# Side-chain swaps in a minibinder against a Streptomycetaceae FMN reductase-like protein

The surface covered by this binder was a patchwork of valines, methionines and exposed backbone, dotted with charged side chains, most of them acidic. It was formed by three stretches of helix and loop in the target, an NADPH-dependent FMN reductase-like domain-containing protein from Streptomycetaceae. The 66-residue minibinder laid two helices across it. All structures and binding outcomes here were predicted by a model, and none was measured experimentally.

Target sequence: MKFVAIVGSLRAGSLNRAVALSAADLCDPGVELTVFEGLAGLPFFEHDVEVVAPPAPVLAFRAQLAAADAVLITCPEYAAGMSGVLKNGLEWIVGGGELVDKPVAVVTASPATTGGERARAWTTETLRMMGADVLPESMSIPVAGSKIKGGRVADEGLRAQLRGVLAAMARSAKEKAELAAAEG

Starting binder sequence: MEDYELGYNLWMYHRDSVKELESRIAASGKEPAPQEQANLAHKKGWVPMQEDNFWRLLKEWLEANS

Computed backbone of the complex, before any changes:
Amino acid sequence: MKFVAIVGSLRAGSLNRAVALSAADLCDPGVELTVFEGLAGLPFFEHDVEVVAPPAPVLAFRAQLAAADAVLITCPEYAAGMSGVLKNGLEWIVGGGELVDKPVAVVTASPATTGGERARAWTTETLRMMGADVLPESMSIPVAGSKIKGGRVADEGLRAQLRGVLAAMARSAKEKAELAAAEG
Amino acid sequence: MEDYELGYNLWMYHRDSVKELESRIAASGKEPAPQEQANLAHKKGWVPMQEDNFWRLLKEWLEANS
Repeated sequence: MKFVAIVGSLRAGSLNRAVALSAADLCDPGVELTVFEGLAGLPFFEHDVEVVAPPAPVLAFRAQLAAADAVLITCPEYAAGMSGVLKNGLEWIVGGGELVDKPVAVVTASPATTGGERARAWTTETLRMMGADVLPESMSIPVAGSKIKGGRVADEGLRAQLRGVLAAMARSAKEKAELAAAEG
Repeated sequence: MEDYELGYNLWMYHRDSVKELESRIAASGKEPAPQEQANLAHKKGWVPMQEDNFWRLLKEWLEANS
């Protein structure tokens, strides 16, 4: 079973990068989670370019998502919404369809007490508009800096919650694979 | 907005994207480049999948609301 974790932040010391890397560490042995940190390599979305022929970095990003059985998105709250680089990546995916009916979990990590709830809500709405199956186990992590040490989630309660998210992703991906096999 | 309504909008978006690319190719008066042909084939492949997704979402909604 293959997962992809999209890191919605570019900065060094990102809390959301730490969450994604921790998710990779916490996966069950039957799951391979690949962390995607390549959002900066995507050009700005242009409708005319997408319609005619998406550039090679976009095609590679789409191929990675197409091959994933479920997707984790980690994202900070920048200016009351998702990061610009994440929104840009998602705009490229709409025209490709790779997230249609795909299980997606959204996790926002923030130093703020709200945990990035607005970013999570906005990201969820964007993903629903492009046909993704956004999991109810999606969550916000308030005061995340206190829970992360050495670039990894150290808080045991949060580690347990992340295992729960990964388990939900695996259950949804398995259910969709079983439905596809039964009917197609 | 309900999931099946979002699914309908997505289906129409992909259908219209195919039409837009076909129109641009026709207006150019040239054979499409290999990348354009590949993109057109990819977009065309998604239209029936988006239609099926819409009907599935509508069926689920009808079952939940009947």

Each variant was made from the best design so far and compared with it. Swaps always refer to the binder.

## H14N and R56H

Computed binding went down sharply with H14N and R56H together. In the binder's first helix, His14 had hydrogen-bonded to the backbone of target Val94, and in its second, Arg56 had formed a salt bridge with target Asp101. The shorter replacements may have fallen out of reach, but the variant could not be placed reliably, and neither swap could be blamed alone.

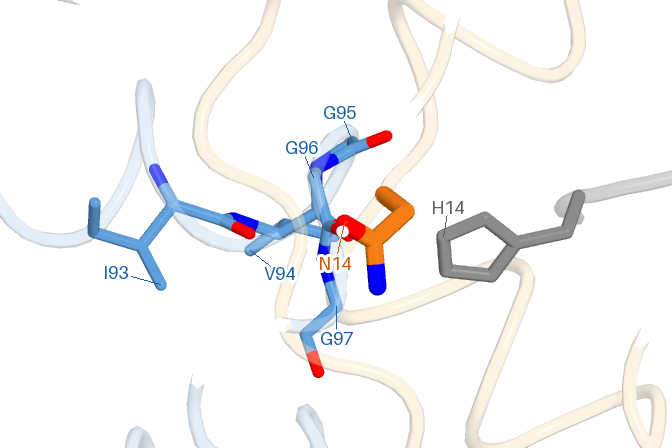
H14N overlaid on the earlier pose, with the old side chain gray, the new one orange and target residues Ile93 to Gly97 blue. These views use one predicted model apiece and draw its polar contacts as dashes; some don't hold up in repeat predictions, and the text doesn't count them.

## W46N

W46N, in the second helix, was predicted to bind far better and was carried forward. Binder Trp46 had rested against target Gly96, Gly97 and Glu98 while hydrogen-bonding to the Gly96 backbone. Asparagine kept only the hydrogen bond.

Elsewhere, binder Met49 settled against target Gly97 and Val100, binder Gln50 left Val100, and the backbone of binder Met1 gained a hydrogen bond to target Arg128. Removing the bulky ring may have let the helices seat more comfortably.

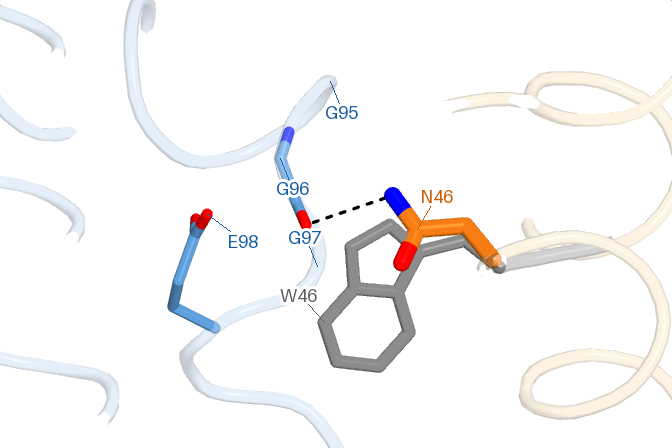
W46N beside target Gly95 to Glu98.

## L6D and L21Y

Predicted affinity was far lower with the first-helix pair L6D and L21Y. Binder Leu6 had lain against target Arg128 and Met129, whereas binder Leu21 only grazed target Val51 and Val52. No dependable pose emerged. Burying a charge at position 6 or crowding position 21 could each have been responsible.

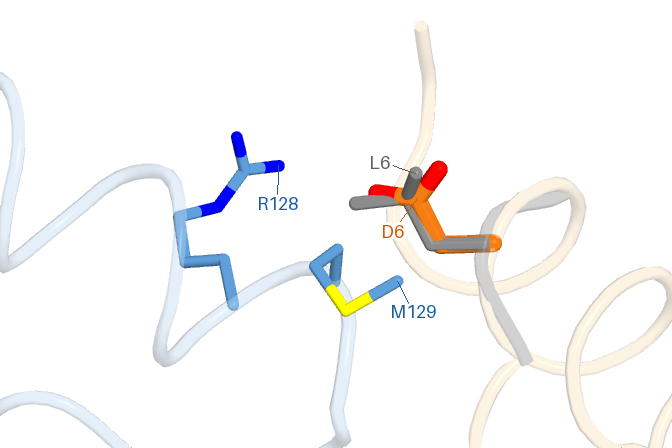
L6D overlaid on the earlier pose, near target Arg128 and Met129.

## N39K

With N39K, in the second helix, computed binding fell steeply. Binder Asn39 had hydrogen-bonded to the backbone of target Glu50, Val51 and Val52 and nestled against Val52, Ala53 and Pro54. An amide both donates and accepts hydrogen bonds, while the longer lysine only donates. That mismatch may explain why the model found no convincing placement.

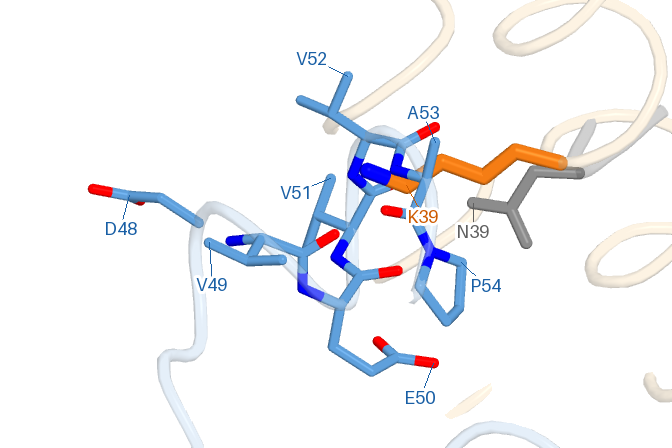
N39K overlaid on the earlier pose, along target Asp48 to Pro54.

## K43H

The K43H variant was predicted to bind much worse. Binder Lys43, a turn beyond Asn39, had paired its charge with target Glu50 and leaned on target Val51. Histidine is shorter and mostly neutral, so it probably could not maintain the salt bridge, although the pose was too uncertain to tell.

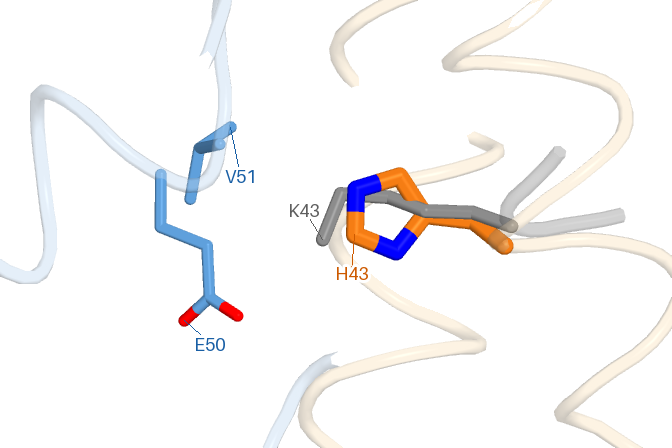
K43H with target Glu50 and Val51.

## S17W

S17W left predicted affinity about the same and was not kept. Binder Ser17, in the first helix, had scarcely reached target Glu50 and Val51, whereas tryptophan pressed against target Val51, Val94 and Gly95. Binder Lys43 gained a hydrogen bond to the Gly95 backbone, but binder Tyr13 lost its contact with Val94. The gains and the loss may have cancelled out.

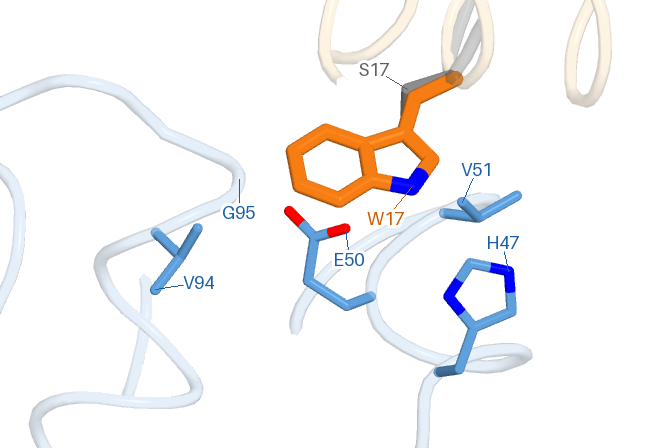
S17W among target Val51, Val94 and Gly95.

## L10I

Computed binding dropped a long way with L10I, in the first helix. Both leucine and isoleucine touched target Met130, so the local contact did not explain the result. Farther away, the contacts that binder Met1 and Met49 had gained with W46N disappeared, and binder Gln50 returned to target Val100. Isoleucine branches closer to the backbone, which may have shifted how the binder sat.

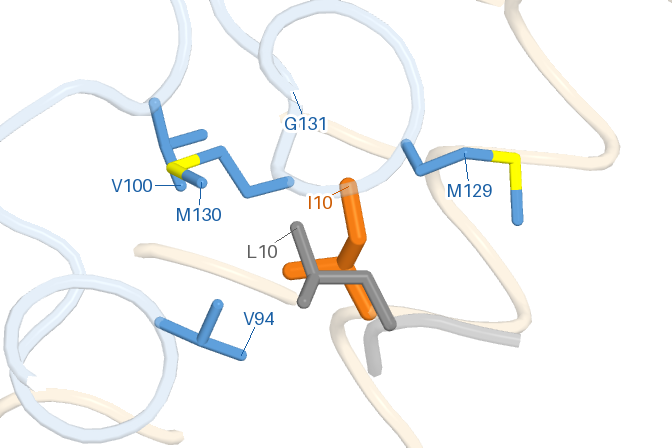
L10I near target Val94, Met129 and Met130.

## N39R

N39R gave far lower predicted affinity. The backbone hydrogen bonds made by binder Asn39 gave way to an arrangement the model could not settle. Like lysine, arginine is long and positive, and it probably could not fit where the compact amide had.

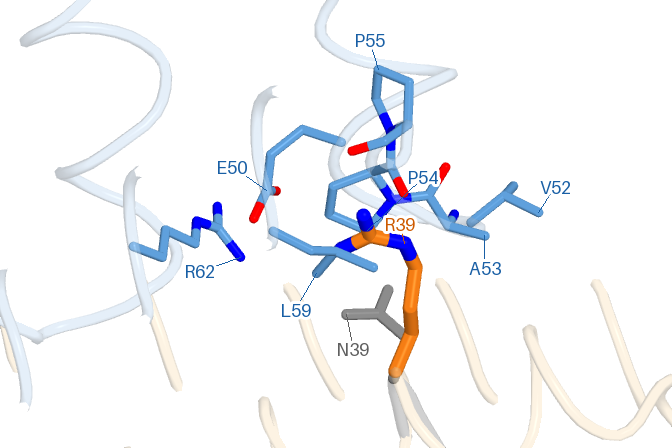
N39R overlaid on the earlier pose, near target Glu50, Val52 and Pro54.

## K43Y

Introducing K43Y sent computed binding sharply down. Tyrosine has no positive charge to replace the salt bridge from binder Lys43 to target Glu50, and no trustworthy pose was obtained. As with histidine, a rigid ring seemed a poor substitute for a flexible, charged chain beside target Val51.

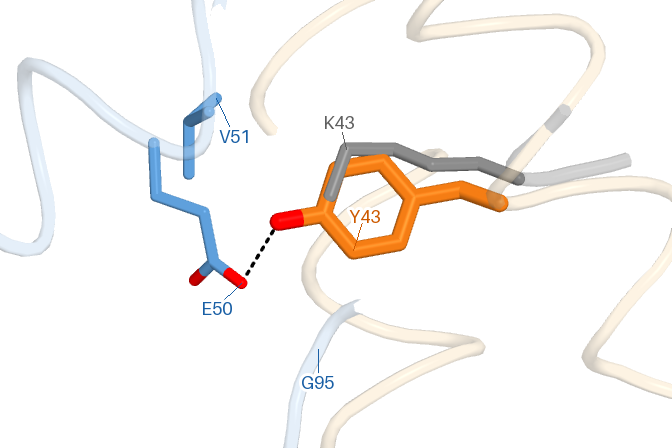
K43Y with target Glu50, Val51 and Gly95.

## Q35H and N39R

The variant combining Q35H and N39R was predicted to bind far worse. Binder Gln35 had only brushed target Val52 and Ala53, beside the backbone held by binder Asn39, and the new pose was unreliable. N39R alone had already produced such a drop, so little could be learned about histidine at position 35.

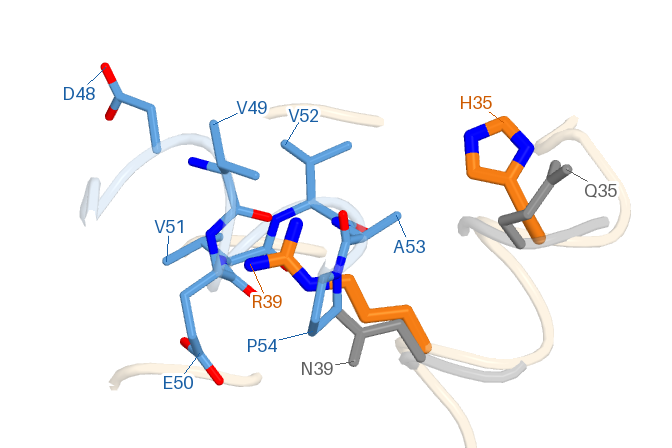
Q35H and N39R overlaid on the earlier pose, along target Asp48 to Pro54.

## L10T

Predicted affinity was much lower after L10T. Threonine traded the nonpolar contact between binder Leu10 and target Met130 for a hydrogen bond to the backbone of target Met129. Binder Met1 also lost its bond to target Arg128. Threonine shares isoleucine's early branch, so both results suggested that leucine's shape mattered here.

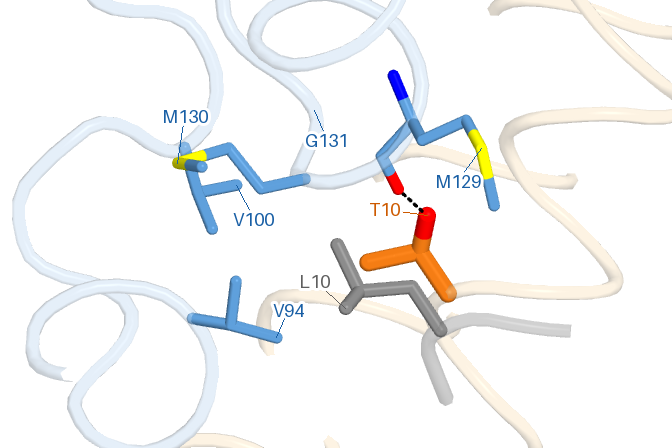
L10T near target Met129, Met130 and Gly131.

## Q35E and E36V

Computed binding went up with Q35E and E36V, and both joined W46N in the best design so far. Early in the second helix, binder Glu35 now rested on target Ala53, which glutamine had only skimmed. Binder Val36 made just a glancing contact with target Val52 and Ala53, where glutamate had sat against Val52. The pair moved a negative charge along by one position, but the contacts did not clearly explain the gain, and neither swap was tested alone.

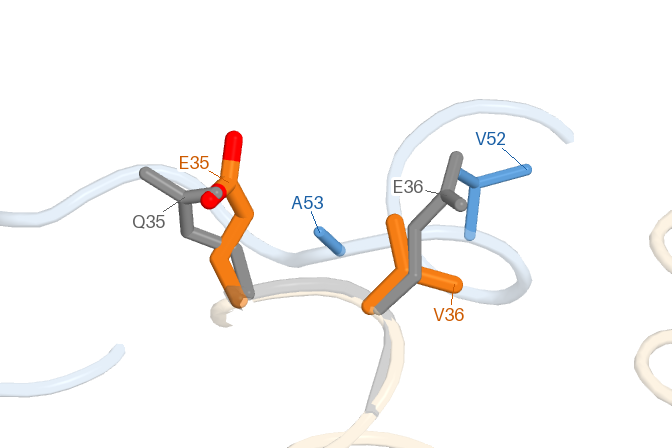
Q35E and E36V beside target Val52 and Ala53.

## K43R and M49V

With K43R and M49V, the design was predicted to bind worse. Binder Arg43 preserved the salt bridge to target Glu50 and added hydrogen bonds to the backbone of Glu50 and Val51. However, binder Asn39 lost its own bond to Glu50 and its packing against target Val52, suggesting competition between neighbours.

Neither methionine nor valine at binder position 49 touched the target steadily in this comparison, while binder Gln50 regained target Val100. The effects of the two swaps could not be separated.

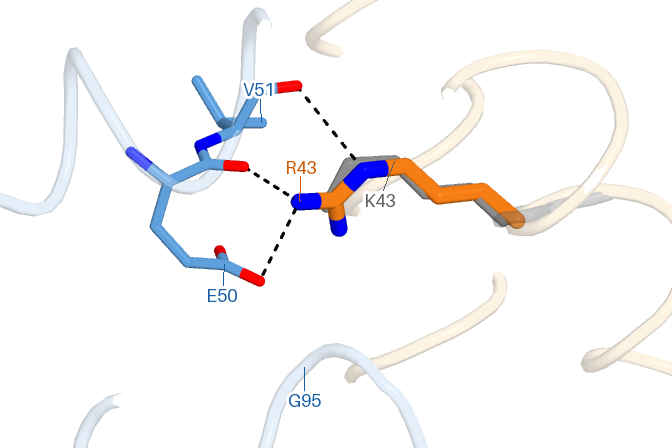
K43R with target Glu50, Val51 and Gly95.

## Q50A

Q50A raised predicted affinity and was retained. Binder Gln50, in the second helix, had lightly touched target Gly97 and Val100, and alanine made no lasting contact. Elsewhere, binder Tyr13 met target Gly95, binder Asn46 hydrogen-bonded to the Gly95 backbone, and binder Arg24 reached target Val51. Binder His14 lost its bond to target Val94. Small and helix-friendly, alanine may have helped other side chains settle.

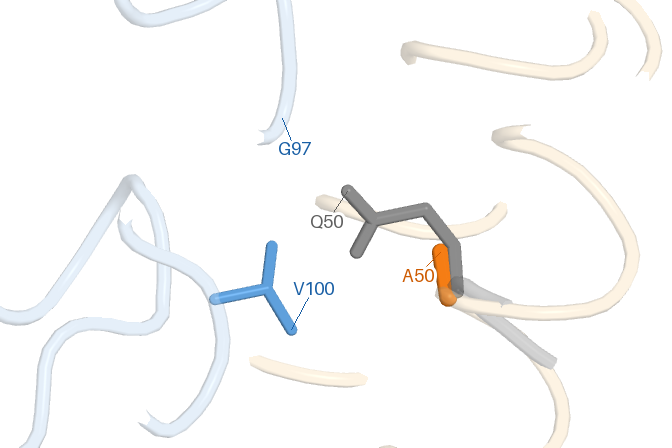
Q50A near target Gly97 and Val100.

## N39L

N39L brought a large fall in computed binding. Leucine is close in size to binder Asn39, but its side chain cannot hydrogen-bond to the target backbone, and the variant had no well-defined pose. Together with the lysine and arginine results, this pointed to a need for both compactness and polarity.

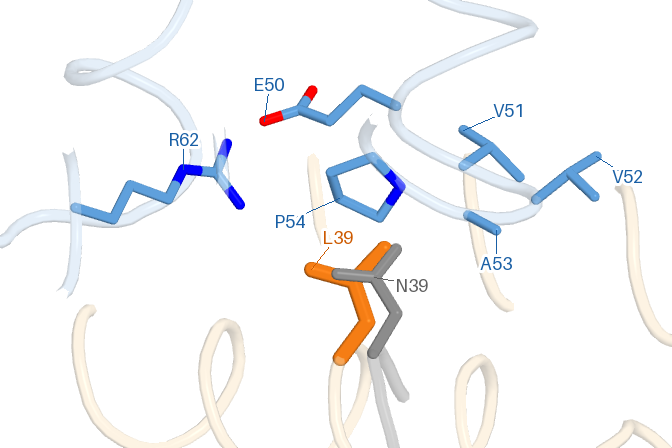
N39L beside target Glu50 to Pro54.

## H42Q

Predicted affinity was lower with H42Q. Binder His42, in the second helix, had hydrogen-bonded to target Glu98 and the backbone of target Gly96. Glutamine made neither bond and hardly reached Gly96, perhaps because its flexible chain positioned its polar groups less precisely than the ring.

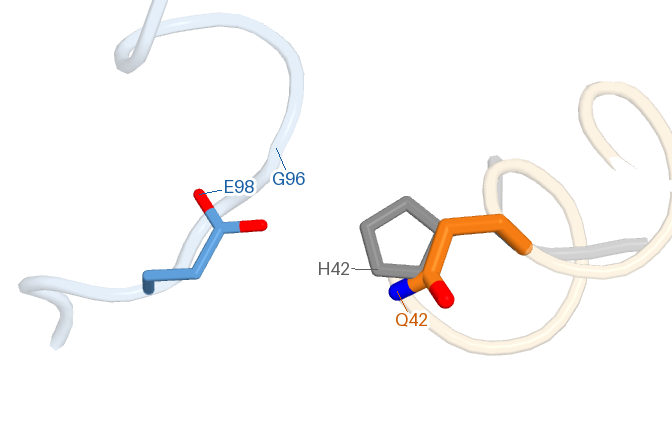
H42Q with target Gly96 and Glu98.

## The final design

The best design overall carried Q35E, E36V, W46N and Q50A. It was predicted to bind far better than the start, with a confidently modelled interface.

Final binder sequence: MEDYELGYNLWMYHRDSVKELESRIAASGKEPAPEVQANLAHKKGNVPMAEDNFWRLLKEWLEANS

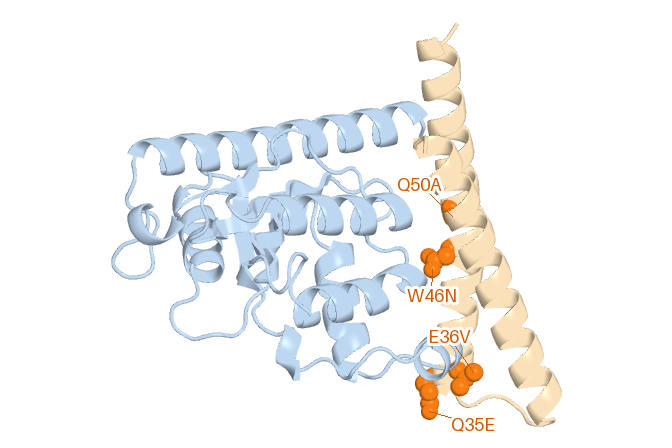
The final complex, with the target pale blue, the binder pale orange and the side chains changed from the start as orange spheres.

## What this target wants from a binder

On the binder's second helix, the predictions favored precisely fitted polar side chains: Asn39 against the backbone of target Glu50 to Val52, His42 between target Gly96 and Glu98, and Lys43 opposite target Glu50. Near the target's glycine-rich stretch they favored less bulk, with asparagine at binder position 46 and alanine at 50. Binder Glu35 and Val36 were favored as a pair.

On the first helix, they favored Leu10 against target Met130. Binder Leu6, His14 and Leu21, like Arg56 on the second helix, stayed at the interface but were changed only in pairs, leaving their individual importance uncertain.

The predictions argued against long positive or nonpolar side chains at binder position 39, rings at 43, glutamine at 42 and early branching at 10. Extra contact, as tryptophan made at 17, was not enough by itself to raise computed binding.